Substitutions in a nanobody designed against a Prevotellaceae protein

The target is the lysidine-tRNA(Ile) synthetase C-terminal domain-containing protein from Prevotellaceae.

Target sequence: MHIPETGTYVLSDNLKLKVETEECGDRYEPSRAADCACLDASDIKFPLTLRHIQPGDRFVPFGMTGTKLVSDYLTDRKKNIFEKRAQLVLTDAQQRILWLVGERTDNRFRITPHTQRALRLTLQ

Starting nanobody, numbered sequentially along the chain: QVQLVESGGSLVQPGGSLRLSCAASGRTDFILAMGWFRQAPGKEREFVAAIGFIPVGDNYADSAKGRFTLSRDNTKNTVYLQMNSLKPDDTAVYYCAAYALGGRSGRLRNETYWGQGTQVTVSS

Here is the predicted structure of the unmutated complex.
């Protein structure tokens, strides 16, 4: 699925993805909900892509410093083949994984006190 | 969160057909995929078939290809497994599974929900 800009995108009959940017004030509080992701937007470029995982996908799990295969990350979390095949990822224009949807954001895009603009991704 | 109720398991002769149903209720808005596993006596539970909701697509284990067909009733959150040309090796308890995004509360990761199973017996 191609996401060329901010907006609300229909994923299924009953599920939407809302893509917003917002300016970070001094007291910006990102949501920790599994159906919401907040990312530092300064280096993220559209279009974004929503897709299933692919062999060789890598990301830096939130709170970690090294890259990890998405397949290994999911195996470590005891995910079976059904769960892996159903797993969605959101990528930027450079094909970097921003978010394992509903599981984990990429640490390279974490919100910091220096973040000026955030990308907010909400499942609704 | 998500409840699954299977039905349709029965005794059939080799070469016969059977249709399994799985109805999902509860927080069905966040289901990414539904599918079927089976477990024969003395064997591990194995994947049979699944249908993804985002984007819509199906996949089958090699043992099911050509004989089994998944379908979905979008209005009832129900999936069906049509099983044709049944063989004694298909005898098993068939389990419905649903893979769902974590809740809006931020406390749950993506999870698979399981039904109680329905017995399929293929015997002359």
């Amino acid at each position: 699925m191609h996401i060329p800009e901010t907006g609300t995108y229909v994923l299924s009959d009953n599920l939407k993805l809302k893509v917003e940017t917002e300016e970070c004030g001094d007291r910006y509080e990102p949501s920790r909900a599994a159906d919401c992701a907040c990312l530092d937007a300064s280096d993220i470029k559209f279009p974004l892509t929503l897709r299933h995982i692919q062999p060789g996908d890598r990301f830096v799990p939130f709170g970690m410093t090294g890259t990890k295969l998405v397949s290994d990350y999911l195996t470590d979390r005891k995910k079976n083949i059904f769960e892996k095949r159903a797993q969605l990822v959101l990528t930027d224009a450079q094909q970097r994984i921003l978010w394992l949807v509903g599981e984990r954001t990429d640490n390279r895009f974490r919100i910091t006190p220096h973040t000026q603009r955030a990308l907010r991704l909400t499942l609704q | 969160q998500v409840q699954l109720v299977e039905s349709g398991g029965s005794l059939v002769q080799p070469g016969g057909s059977l249709r399994l149903s799985c109805a999902a209720s509860g927080r069905t808005d966040f289901i990414l995929a539904m599918g079927w596993f089976r477990q024969a006596p003395g064997k591990e539970r194995e994947f049979v078939a699944a249908i993804g909701f985002i984007p819509v697509g199906d996949n089958y284990a090699d043992s099911a290809k050509g004989r089994f067909t998944l379908s979905r009733d979008n209005t009832k959150n129900t999936v069906y497994l049509q099983m044709n040309s049944l063989k004694p090796d298909d005898t098993a308890v068939y389990y419905c599974a649903a893979y769902a995004l974590g809740g809006r509360s931020g406390r749950l990761r993506n999870e698979t929900y399981w039904g109680q199973g329905t017995q399929v017996t293929v015997s002359s």

Nothing here has been measured: every structure and every effect on binding is a computed prediction.

The binder's F53, in CDR2, only grazes the target's L11 and S12. What does F53→L do to predicted affinity?

Result: Predicted affinity decreases, and the starting design remains the incumbent, the best so far. Leucine settles against both target residues, but the binder's I54 shifts from the target's L11 to its L50, and the binder's N110 loses hydrogen bonds to the target's K79 and V101. The closer local fit seems to unsettle contacts elsewhere.

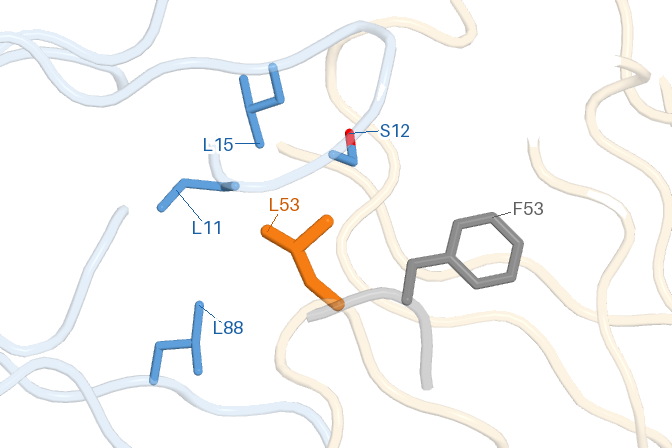
F53→L with target residues L11, S12, L15 and L88, the old side chain gray, the new one orange and the target blue. These views use one predicted model apiece and draw its polar contacts as dashes; the description keeps to bonds found in a majority of the models.

Nearby, the binder's P55 makes only faint contact with the target's H52. Is any binding benefit expected from P55→F?

Result: Yes, a predicted benefit, and this variant becomes the incumbent. The phenylalanine lies against the target's M1, L50, R51, H52 and L88, while the binder's F30 gains contact with the target's L123. The large ring probably buries a partly hydrophobic patch that proline leaves uncovered.

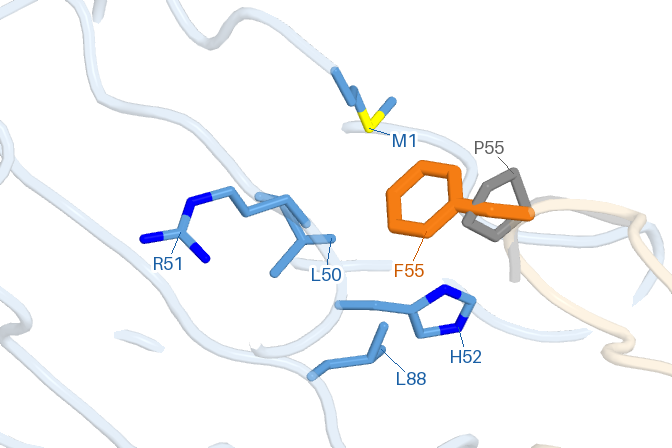
P55→F with target residues M1, L50, R51, H52 and L88.

With F55 covering that patch and the binder's A50 resting on the target's F82, is a variant carrying A50→L and F55→E predicted to be a stronger binder?

Result: No, it is modelled as weaker, and the incumbent stays. The leucine touches the target's F82 and R85, but the glutamate holds only a backbone hydrogen bond to the target's H52. The binder's F30 also leaves the target's L15 and L123. Losing the ring's packing is a likely cause, though neither substitution is tested alone.

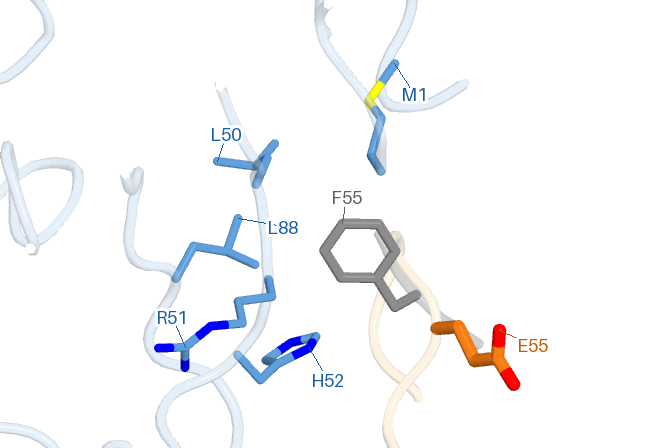
F55→E with target residues M1, L50, R51, H52 and L88.

In CDR1, the binder's D29 touches the target's N14, and its F30 touches the target's L15, D35 and L123. Imagine a variant differing from the incumbent only by D29→S and F30→G. How would its computed affinity compare?

Result: Computed affinity is higher, and both substitutions are carried forward. Serine still touches N14, while glycine has no lasting contact, so the contacts do not explain the gain. Removing a charge or freeing the loop might help, but the credit belongs to the pair.

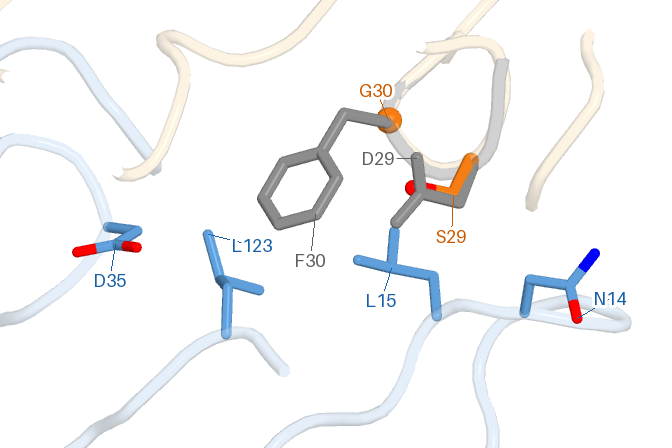
D29→S and F30→G with target residues N14, L15, D35 and L123.

The binder's I54 sits against the target's L11 and L88. Its Y99, in CDR3, touches the target's F82, E83 and A86 and hydrogen-bonds to K79, Q87 and E103. After I54→T and Y99→F, would you expect the binder to attach better?

Result: No, it is predicted to attach far less well, and the incumbent stands. Threonine keeps only L11. Phenylalanine preserves the ring's packing but, lacking the hydroxyl, loses all three hydrogen bonds. Either loss could matter, and new contacts from the binder's V56 and L108 do not compensate.

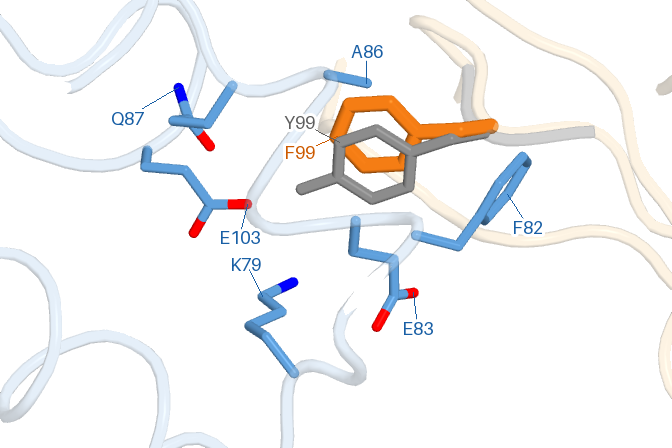
Y99→F with target residues K79, F82, E83, A86, Q87 and E103.

The binder's G52, in CDR2, has no consistent contact with the target. How does G52→D affect predicted affinity?

Result: Predicted affinity increases, making this variant the incumbent. The aspartate rests against the target's H52 and hydrogen-bonds to it. A carboxylate is a good acceptor for a histidine ring's NH, so the gain plausibly comes from giving a polar partner to a residue that the binder's F55 already touches.

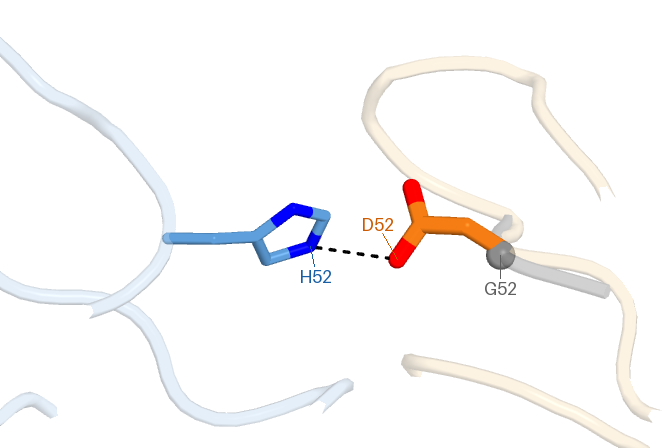
G52→D with the target's H52.

In CDR3, the binder's R104 forms a salt bridge with the target's D35, and its S105 just brushes the target's A33. Is there any predicted benefit from R104→L with S105→V?

Result: Neither benefit nor harm is predicted, so the incumbent is kept. Leucine gives up the salt bridge and meets the target's L123 and Q124, while valine finds no stable partner. The new packing may roughly repay the lost charge pair.

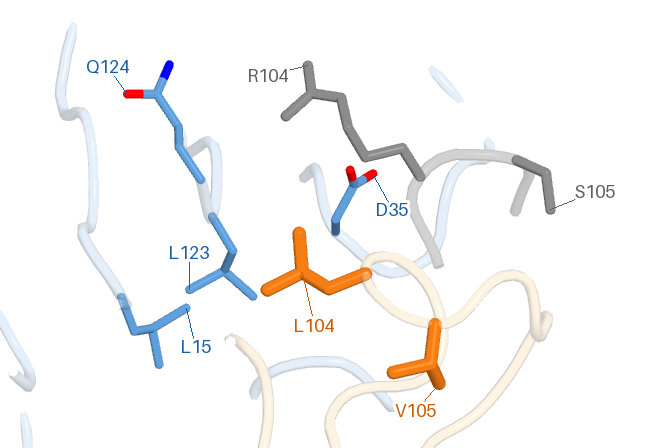
R104→L and S105→V, the old binder overlaid on the new pose, with target residues L15, D35, L123 and Q124.

The binder's G35, in CDR1, lies just within reach of the target's F82. Is the G35→L variant modelled as a stronger binder?

Result: No, it is modelled as far weaker and is set aside. Leucine does contact F82, but the binder's A33 and A50 lose that ring, and its F47 loses the target's I81. Glycine apparently leaves room for F82 to nestle among several binder residues, and a bulky side chain takes up that room.

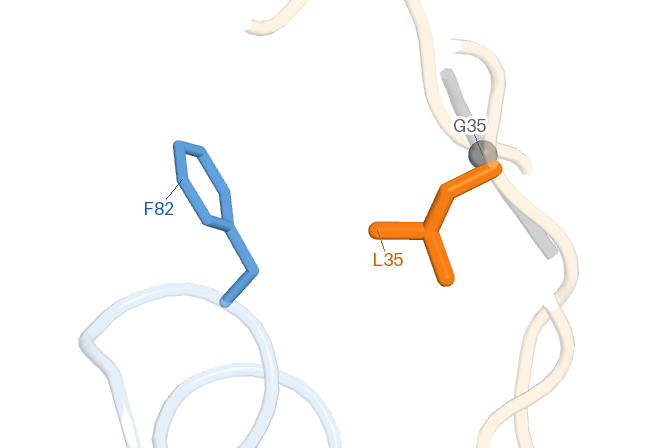
G35→L with the target's F82.

Return to the binder's I54, against the target's L11 and L88. If I54→W were the only change to the incumbent, how would predicted affinity compare?

Result: Predicted affinity is much lower, and isoleucine stays. Tryptophan keeps both contacts and adds the target's L50, but the binder's F55 loses the target's M1 and L50, and its D52 no longer packs against the target's H52. The large indole seems to crowd out its neighbours.

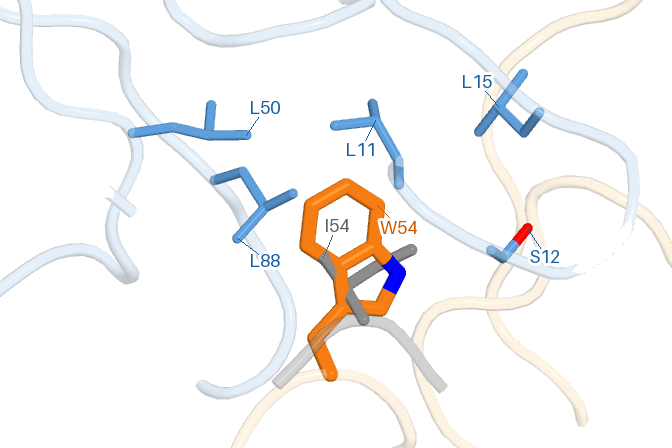
I54→W with target residues L11, S12, L15, L50 and L88.

The binder's L101, in CDR3, leans on the target's L15 and L123. Can you say whether the modelled binder attaches better after L101→I?

Result: No, it is predicted to attach about as before, and the incumbent holds. Isoleucine keeps L123 and exchanges L15 for the target's D35, while the binder's F37 picks up the target's N80. This site appears to tolerate a change in branching.

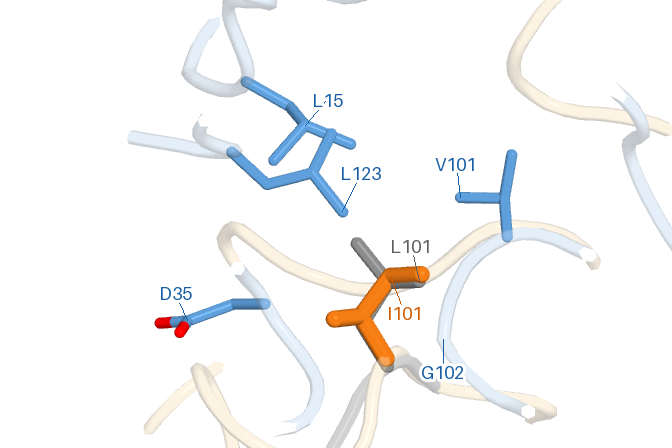
L101→I with target residues L15, D35, V101, G102 and L123.

The incumbent's I54 still spans the target's L11 and L88. What is the effect of I54→P on computed affinity?

Result: Computed affinity falls sharply, and the variant is dropped. Proline reaches only L11, as threonine does, and it may also distort the loop by restricting the backbone. Together with tryptophan, this suggests a position sensitive to both size and shape.

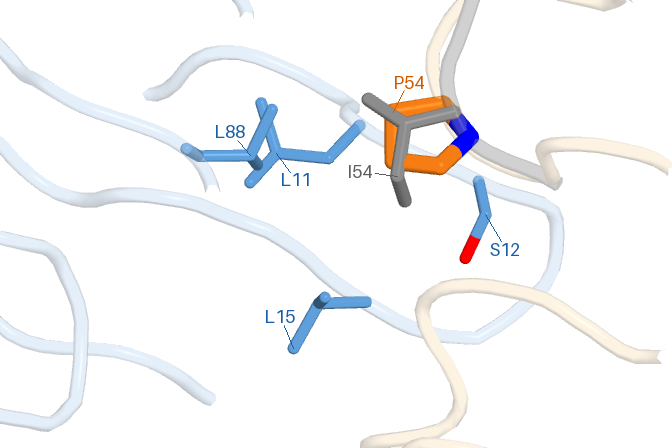
I54→P with target residues L11, S12, L15 and L88.

The binder's T112, in CDR3, touches the target's F82 and E83 and hydrogen-bonds to the latter. Does T112→R bring any predicted binding benefit?

Result: No predicted benefit and no harm, so threonine stays. Arginine forms a salt bridge with E83 but leaves F82. The binder's R109 and N110 gain hydrogen bonds to the target's E103 backbone and Q87 respectively, while its Y99 loses one to the target's K79. These exchanges appear to cancel.

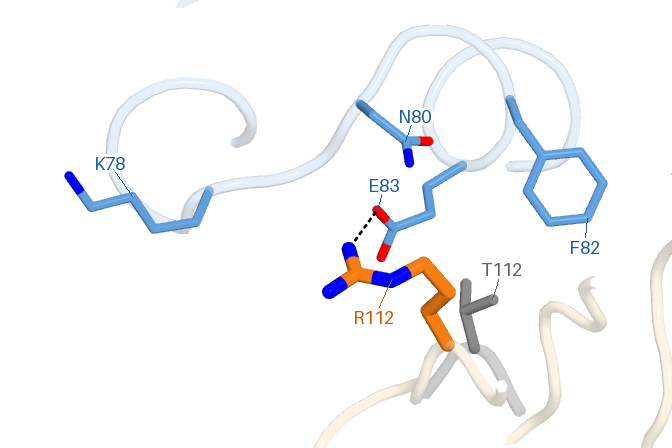
T112→R with target residues K78, N80, F82 and E83.

The binder's A33, in CDR1, touches the target's F82, and its L101 touches the target's L15 and L123. Is a variant with A33→N and L101→V expected to bind more strongly?

Result: No, it is expected to bind about as well, and neither substitution is kept. Asparagine retains F82, hydrogen-bonds to its backbone and reaches the target's A86. Valine trades L15 for the target's A34 and D35. Any gain from one substitution may be offset by the other, or both may be neutral.

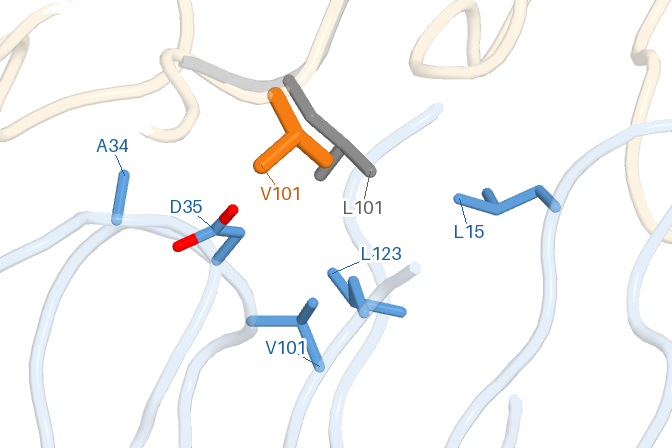
L101→V with target residues L15, A34, D35, V101 and L123.

The binder's G106, in CDR3, skims the target's R32, A33 and A34. Picture the incumbent with only G106→E. How would its modelled affinity compare?

Result: Modelled affinity is roughly unchanged, and glycine remains. Glutamate lies against R32 without forming a salt bridge, which may be why the opposite charges bring no clear advantage.

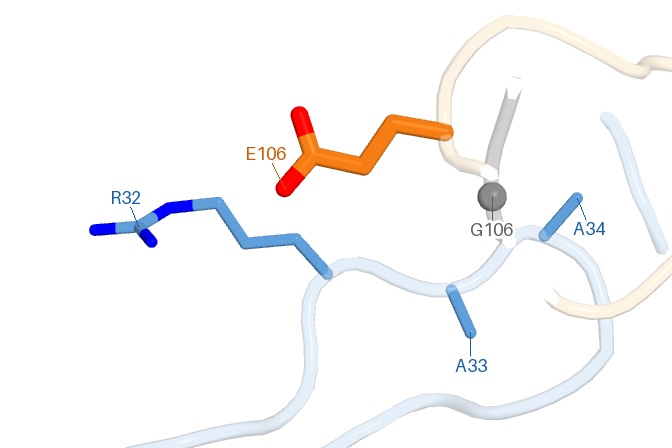
G106→E with target residues R32, A33 and A34.

The incumbent's Y99 hydrogen-bonds to the target's K79 and E103 and rests on its F82, E83 and A86. Would you predict better attachment after Y99→R?

Result: No, predicted attachment is about as before, and tyrosine stays. Arginine keeps the packing and forms salt bridges with E83 and E103, but sits near the positively charged K79. The binder's L108 gains contacts with the target's A34, D35 and C36, while its I54 and L101 lose the target's L88 and L15 respectively. Repulsion and lost packing probably balance the gains.

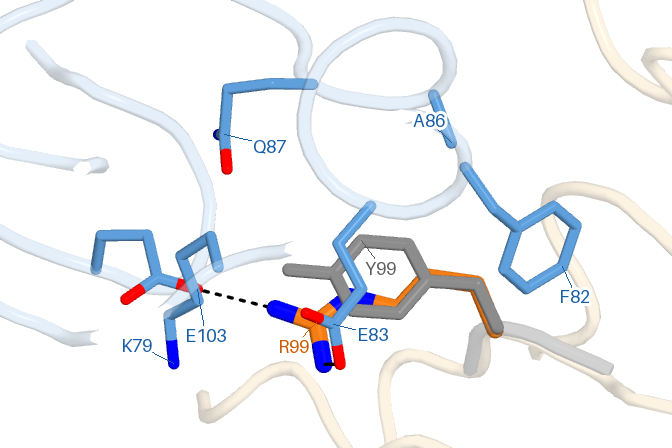
Y99→R with target residues K79, F82, E83, A86, Q87 and E103.

The binder's G106 still hovers by the target's R32, A33 and A34, and its T112 touches the target's F82 and hydrogen-bonds to E83. What do G106→T and T112→F together do to predicted affinity?

Result: Predicted affinity drops steeply, and the incumbent stands. The new threonine finds no steady contact, and phenylalanine touches F82 and E83 without the hydrogen bond. The binder's A97 loses F82, and its Y99 and N110 lose their bonds to the target's K79. A bulky ring with no polar group to offer E83 is a plausible cause, though G106→T may contribute.

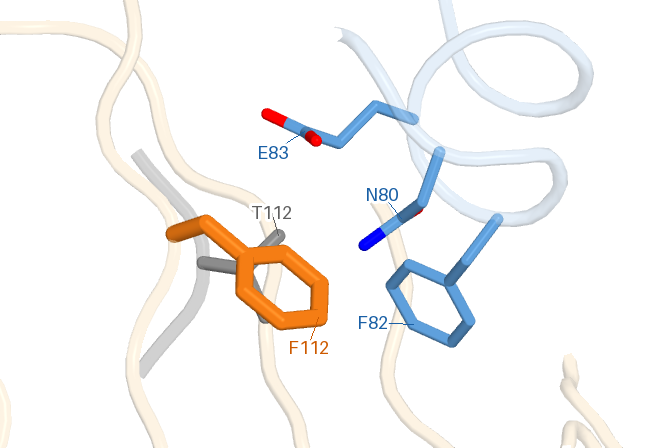
T112→F with target residues N80, F82 and E83.

The best design overall carries D29→S, F30→G, G52→D and P55→F. It is predicted to bind far better than the start, with a confidently modelled interface.

Final sequence: QVQLVESGGSLVQPGGSLRLSCAASGRTSGILAMGWFRQAPGKEREFVAAIDFIFVGDNYADSAKGRFTLSRDNTKNTVYLQMNSLKPDDTAVYYCAAYALGGRSGRLRNETYWGQGTQVTVSS

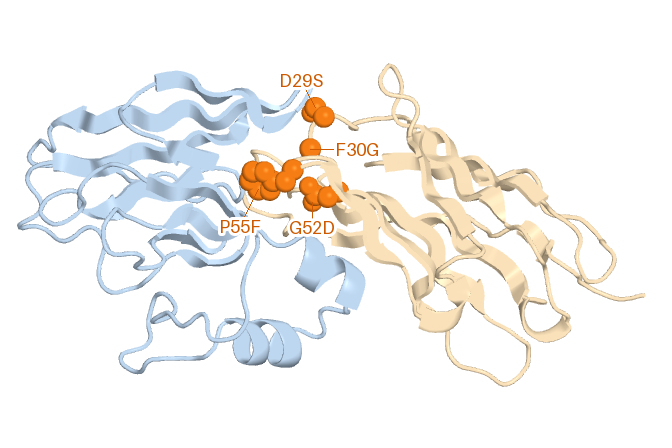
The final complex, with the target pale blue, the binder pale orange and side chains that differ from the start as orange spheres.

What, then, does this target want? The predictions favor a roomy pocket for its F82, lined by the binder's A33, F37, F47, A50, A97, Y99 and T112, with glycine at binder position 35. In CDR2 they favor aspartate at 52 for the target's H52, isoleucine at 54 for its L11 and L88, and an aromatic ring at 55 for the patch around its M1 and L50. In CDR1 they favor the small pair S29 and G30.

Facing the target's K79, E83 and E103, binder positions 99 and 112 fare best in the predictions with side chains that both pack and make polar bonds: tyrosine and threonine, or arginine at either one. Binder positions 101 and 104 to 106 show some latitude, but no predicted gain. The predictions argue against bulk at 35, leucine at 53, and tryptophan or proline at 54. Less certainly, since these changes come paired with others, they also argue against glutamate at 55 and phenylalanine at 99 or 112.